A leucine in one helix of the hydrogenase maturation protease from Rhodoblastus sp. met both helices of a 64-residue minibinder, at a site that mixed nonpolar and acidic side chains. All structures and binding effects described here came from computation, with nothing measured.

Target sequence: MKRPIVIGLGNPDRGDDAVGRVVAQILRSHAARRYDVVDAVGEATEILALLEGRENAMLVDACVSGAPAGTIHQIDLQFERAPDKDGAISSHGNGLAQAIGLARALDILPEHCLVYAIEAGAFEPGAAMTPAVAEAANRLVDRILAQLRD

Starting binder: VTRREILERFFRRLFADYQRRMRRARARAGLSDDRDDLEAEDRRLLREFREAMRRLRRIRDRLQ

Predicted starting complex, target first:
Amino acid sequence: MKRPIVIGLGNPDRGDDAVGRVVAQILRSHAARRYDVVDAVGEATEILALLEGRENAMLVDACVSGAPAGTIHQIDLQFERAPDKDGAISSHGNGLAQAIGLARALDILPEHCLVYAIEAGAFEPGAAMTPAVAEAANRLVDRILAQLRD
Amino acid sequence: VTRREILERFFRRLFADYQRRMRRARARAGLSDDRDDLEAEDRRLLREFREAMRRLRRIRDRLQ
């Protein structure tokens, strides 16, 4: 049986789109013995391959849904559908929704699967992560570390 | 709907996405004088498509 996994999604060169990768990078230094912590760009087959055979997974991504930047959304895929595939998410987020849909249809979605989506404010190439999103990333790290100790 | 049909639809979607990305890359190339950059982009897109196909085939094989 594969270990639980945390997947940080995003493009490190596109401002707030990097937030999932930043959360994963911080978590890797704290949780590597008990959890696989990986970075991914977010292509659907990449995500699906990482999820396959896992009983527990967390995915961290950026989103654009109209909420203030830095808002943290938590979606428990045991009880909810993935976020809408509409154009309201970041350019790489299309793969996440596709991967989840395919995993459900093939009956390989992890039994315990959480998506944390952090509302983004800026995506311009070369842009720095905004303070609101950086602050949200730190809050999410603390939440996840508390969950991993339990 | 069967697992075979689900996977077959997704294989077709991957190919369609690859074709769209190639068309966009070629449209941008019509404005460029650097042929080496154009060939590099084509190779990159093909490599990404082949890797995605490889991952999906591996999953298919594990489910059979």

That leucine was the target's Leu106. The binder's first helix also reached the target's Thr45, Leu102 and Ala105, while its second ran along Glu43, Thr45, Glu46, Leu48, Ala49 and Glu52. Every substitution was made in the binder, on the best design so far.

## Design 1

Alanine in place of Arg3 and proline in place of Ala52 ranked far lower than the start, with no reliable binding pose. Arg3 had lain against the target's Leu106 and hydrogen-bonded to its backbone, while Ala52 had touched the target's Thr45. Alanine offers no side-chain hydrogen bond and proline disrupts helices, so either could have been responsible.

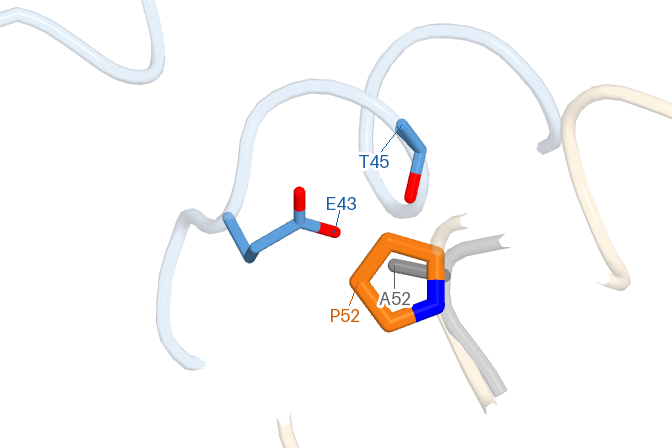
Proline in place of Ala52 near the target's Glu43 and Thr45, with the old side chain gray, the new one orange and target residues blue. Dashes in these pictures mark polar contacts in a single prediction; the text counts only contacts that most of the models share.

## Design 2

Lysine in place of Leu56 and asparagine in place of Leu63 brought a large predicted loss, leaving the complex uncertain. Leu56 had grazed the target's Thr45, Leu48 and Leu102, and Leu63 had rested on its Leu106. Polar groups probably suited these largely nonpolar surroundings poorly.

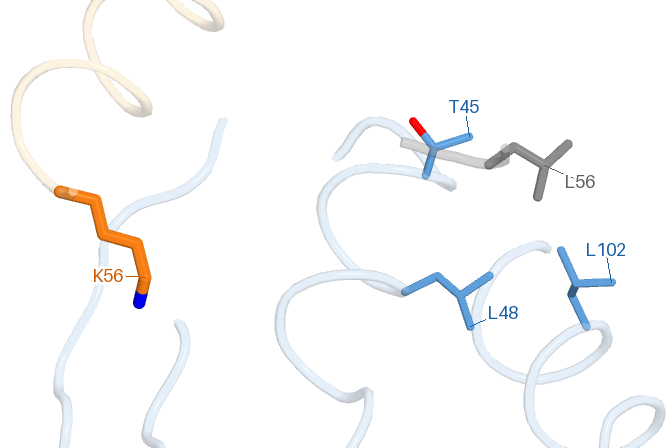
Lysine in place of Leu56, overlaid on the earlier pose, with the target's Thr45, Leu48 and Leu102.

## Design 3

With glycine in place of Leu14 and threonine in place of Arg55, predicted binding was sharply reduced. Both original residues had contacted the target's Thr45, and Arg55 had also formed a salt bridge with its Glu43. No dependable pose emerged, plausibly because the short replacements gave up both reach and charge.

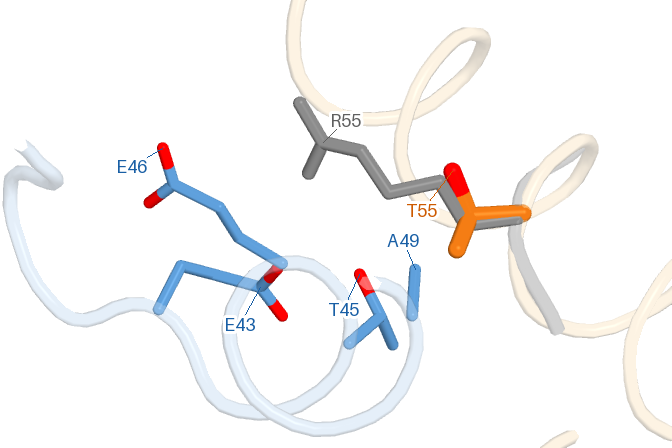
Threonine in place of Arg55, overlaid on the earlier pose, with the target's Glu43, Thr45, Glu46 and Ala49.

## Design 4

Valine in place of Ile6 and phenylalanine in place of Ile59 were together predicted to be very harmful, and the binder's placement became unreliable. Ile6 had met the target's Ala105 and Leu106, and Ile59 its Leu48 and Ala49. Both positions stayed nonpolar, suggesting a problem of shape, perhaps the bulky ring.

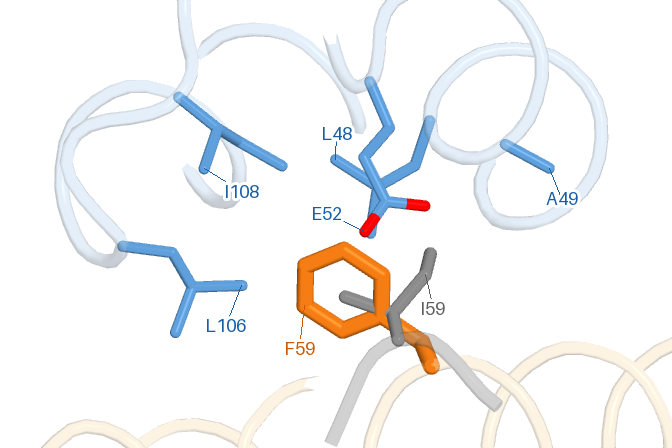
Phenylalanine in place of Ile59, with the target's Leu48, Ala49 and Glu52.

## Design 5

The modelled interface deteriorated badly with leucine in place of Ile6 and alanine in place of Arg62, and no trustworthy pose remained. Leucine changed the branching beside the target's Ala105 and Leu106, while alanine removed a positive side chain that had touched its Glu52. Either might have mattered.

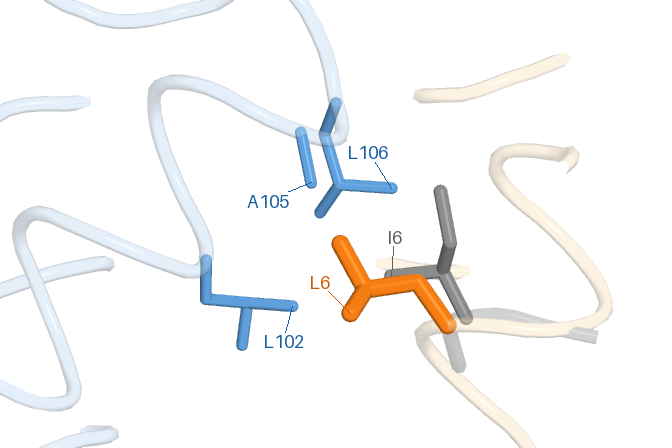
Leucine in place of Ile6, overlaid on the earlier pose, with the target's Leu102, Ala105 and Leu106.

## Design 6

Valine in place of Ala52 and tyrosine in place of Arg55 ranked much lower, without a credible complex. Both positions had faced the target's Thr45, where bulkier shapes may have crowded the fit. Tyrosine also lacked the charge for a salt bridge to the target's Glu43.

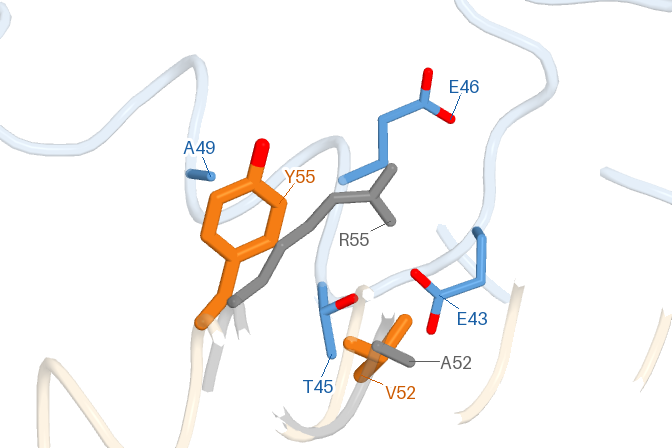
Valine in place of Ala52 and tyrosine in place of Arg55, overlaid on the earlier pose, with the target's Glu43, Thr45 and Glu46.

## Design 7

Glutamine in place of Phe10, serine in place of Leu14, alanine in place of Arg28 and lysine in place of Arg62 produced a steep predicted loss and no convincing pose. Phe10 had covered the target's Thr45 and Leu102, with Leu14 also on Thr45, so lost nonpolar contact was a plausible cause. Arg28 had made no lasting contact, and lysine preserved the charge near the target's Glu52.

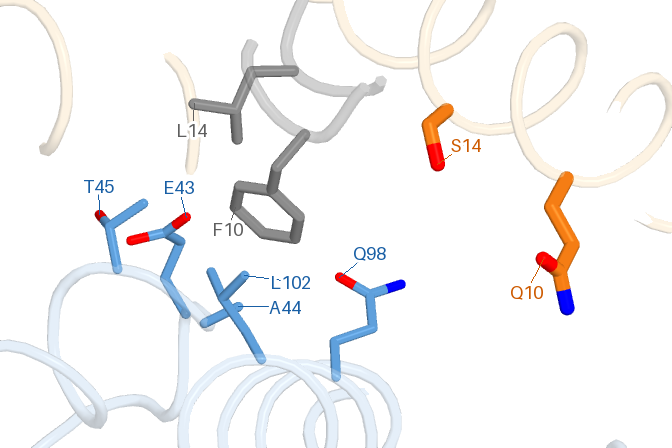
Glutamine in place of Phe10 and serine in place of Leu14, overlaid on the earlier pose, with the target's Thr45 and Leu102.

## Design 8

Lysine in place of Arg3 and tyrosine in place of Arg35 improved predicted binding, and both were carried forward. Like arginine, Lys3 lay against the target's Leu106 and hydrogen-bonded to its backbone. Neither residue at position 35 engaged the target consistently, and the binder's Ile59 lost contact with the target's Ala49. The contacts did not explain the gain.

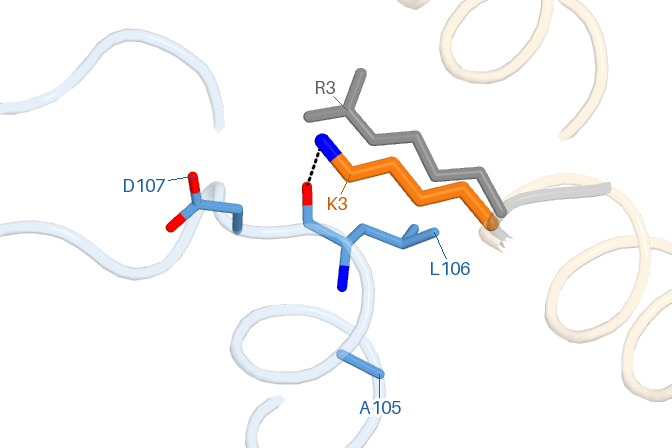
Lysine in place of Arg3, with the target's Ala105, Leu106 and Asp107.

## Design 9

Arginine in place of Lys3, asparagine in place of Leu14, glutamine in place of Leu56 and threonine in place of Leu63 ranked far below design 8, with the pose unresolved. Arginine had already been accommodated at position 3. Suspicion therefore fell on the replaced leucines, which had bordered the target's Thr45, Leu48, Leu102 and Leu106.

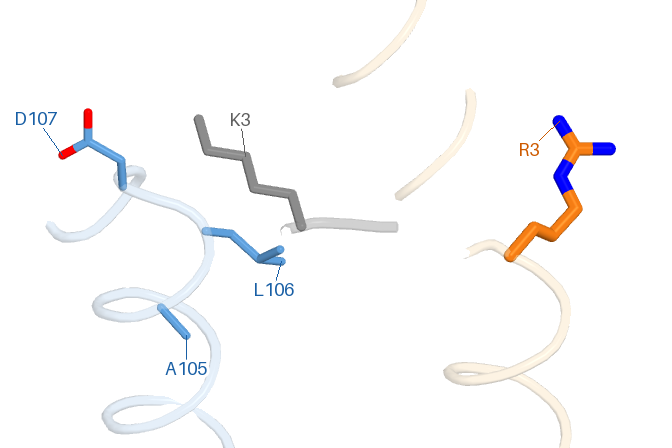
Arginine in place of Lys3, overlaid on the earlier pose, with the target's Ala105, Leu106 and Asp107.

## Design 10

Tyrosine in place of Leu7 and histidine in place of Arg55 were predicted to be strongly harmful, giving no reliable complex. Leu7 had nestled against the target's Leu106, where tyrosine may have been too large. Histidine, shorter than arginine and mostly neutral, was unlikely to preserve the salt bridge to the target's Glu43 or the hydrogen bond to its Thr45.

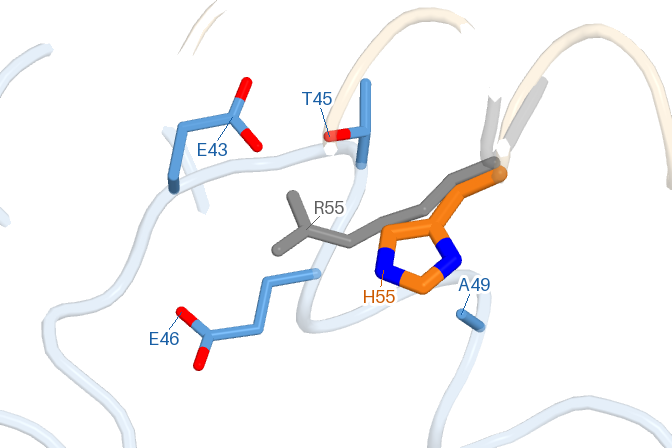
Histidine in place of Arg55, with the target's Glu43, Thr45, Glu46 and Ala49.

## Design 11

Valine in place of Ile6 and histidine in place of Phe10 ranked higher than design 8, making this the best design so far. Val6 kept the contacts with the target's Ala105 and Leu106, while His10 stayed on its Leu102 but left Thr45. These contacts offered no clear reason for the gain, although valine's acceptance here pointed to Phe59 as the likelier problem in design 4.

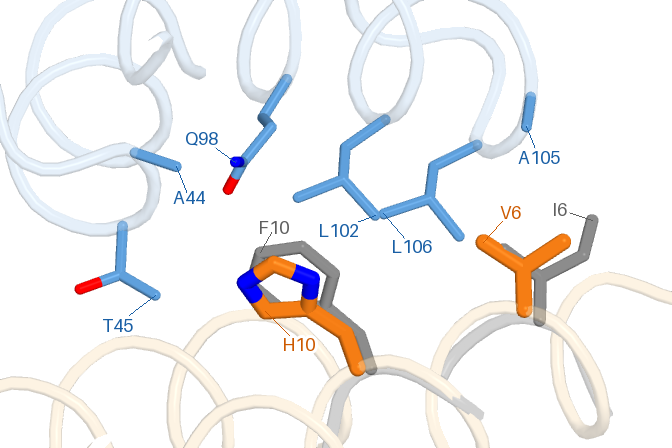
Valine in place of Ile6 and histidine in place of Phe10, with the target's Thr45, Leu102, Ala105 and Leu106.

## Design 12

With valine in place of Ile59 and methionine in place of Arg62, predicted binding fell far below that of design 11. Yet Val59 kept the target's Leu48 and added Ala49, and Met62 lay against its Glu52, which arginine had only brushed. The added contacts did not explain the loss, though removing a positive charge beside glutamate may have contributed.

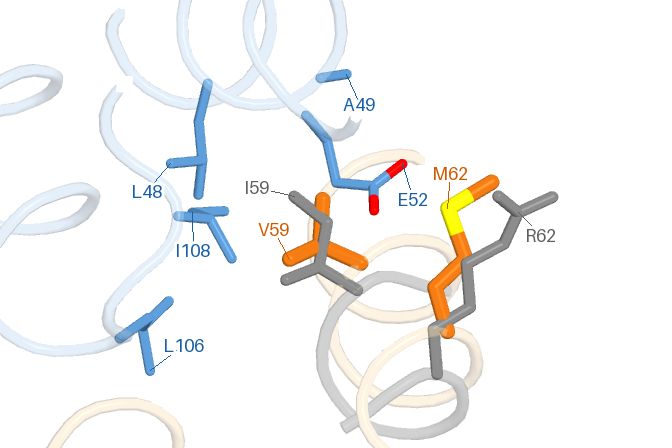
Valine in place of Ile59 and methionine in place of Arg62, with the target's Leu48, Ala49 and Glu52.

## Design 13

Isoleucine in place of Lys3, isoleucine in place of Val6, glutamate in place of Arg13 and methionine in place of Ile59 gave a large predicted loss and an uncertain pose. In design 11, Lys3 had added a salt bridge with the target's Asp107 to its backbone hydrogen bond, and isoleucine could supply neither. Ile6 had been tolerated earlier, but the charge reversal near the target's Gln98 or the reshaping against its Leu48 could also have hurt.

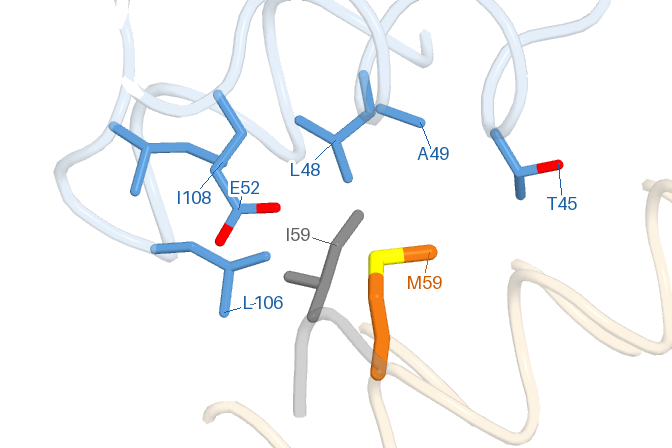
Methionine in place of Ile59, with the target's Leu48, Ala49 and Glu52.

## Design 14

Phenylalanine in place of Lys3 and tyrosine in place of Arg13 made the modelled interface much worse, with no dependable placement. Arg13 had only skimmed the target's Gln98, so losing the polar bonds from Lys3 to the target's Leu106 and Asp107 seemed the likelier cause.

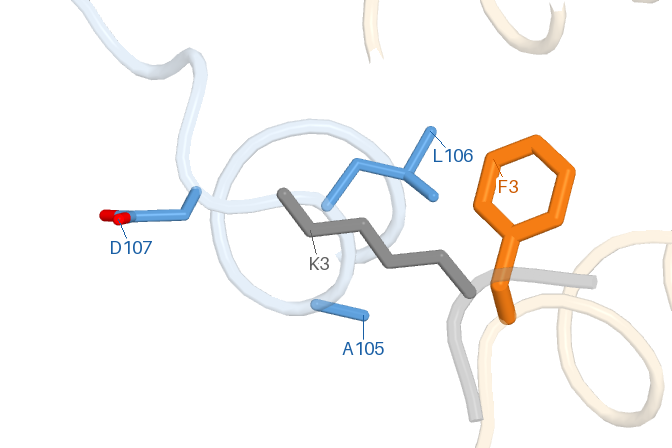
Phenylalanine in place of Lys3, with the target's Ala105, Leu106 and Asp107.

## Design 15

Proline in place of Val1, lysine in place of Arg13, glycine in place of Asp33 and lysine in place of Arg62 brought a predicted gain over design 11, and all were retained. Where the arginines had made only glancing contact, Lys13 hydrogen-bonded to the target's Gln98 and Lys62 formed a salt bridge with its Glu52. These bonds plausibly helped, although the loop substitutions at positions 1 and 33, without stable target contacts before or after, could not be discounted.

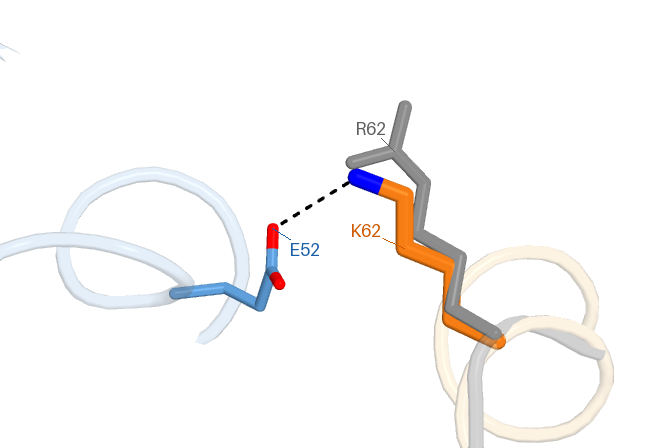
Lysine in place of Arg62, with the target's Glu52.

## Design 16

Glutamate in place of Lys3 and lysine in place of Leu56 ranked far lower than design 15, and no credible pose was found. Glutamate removed the side-chain donor beside the target's Leu106 backbone and may have repelled its Asp107. Lysine introduced charge where leucine had rested on the target's Thr45.

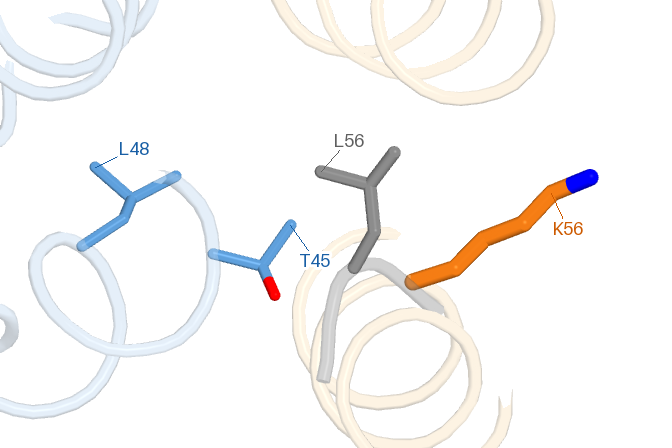
Lysine in place of Leu56, overlaid on the earlier pose, with the target's Thr45 and Leu48.

Design 15 was the best overall, ranking far above the start with a confidently predicted interface.

Final binder: PTKREVLERHFRKLFADYQRRMRRARARAGLSGDYDDLEAEDRRLLREFREAMRRLRRIRDKLQ

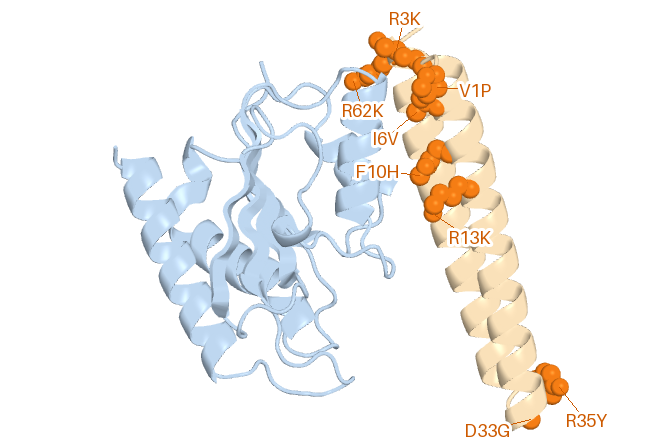
The final complex, with the target pale blue, the binder pale orange and side chains differing from the start as orange spheres.

The predictions favored a nonpolar center on the binder: Val6, Leu7 and Leu63 around the target's Leu106, Leu14 and Leu56 on its Thr45, and Ile59 on its Leu48. A ring at position 10, histidine in the best design, covered the target's Leu102. Around this center they favored long, positive side chains: Lys3 at the target's Leu106 backbone, Lys13 at its Gln98, Arg55 at its Glu43 and Lys62 at its Glu52.

Substitutions never came singly, so individual preferences remained inferences. Even so, the predictions argued against removing the positive charge at binder positions 3, 55 or 62, making the leucines at 14, 56 or 63 polar, putting aromatic rings at 7 or 59, or placing proline at 52 within the second helix.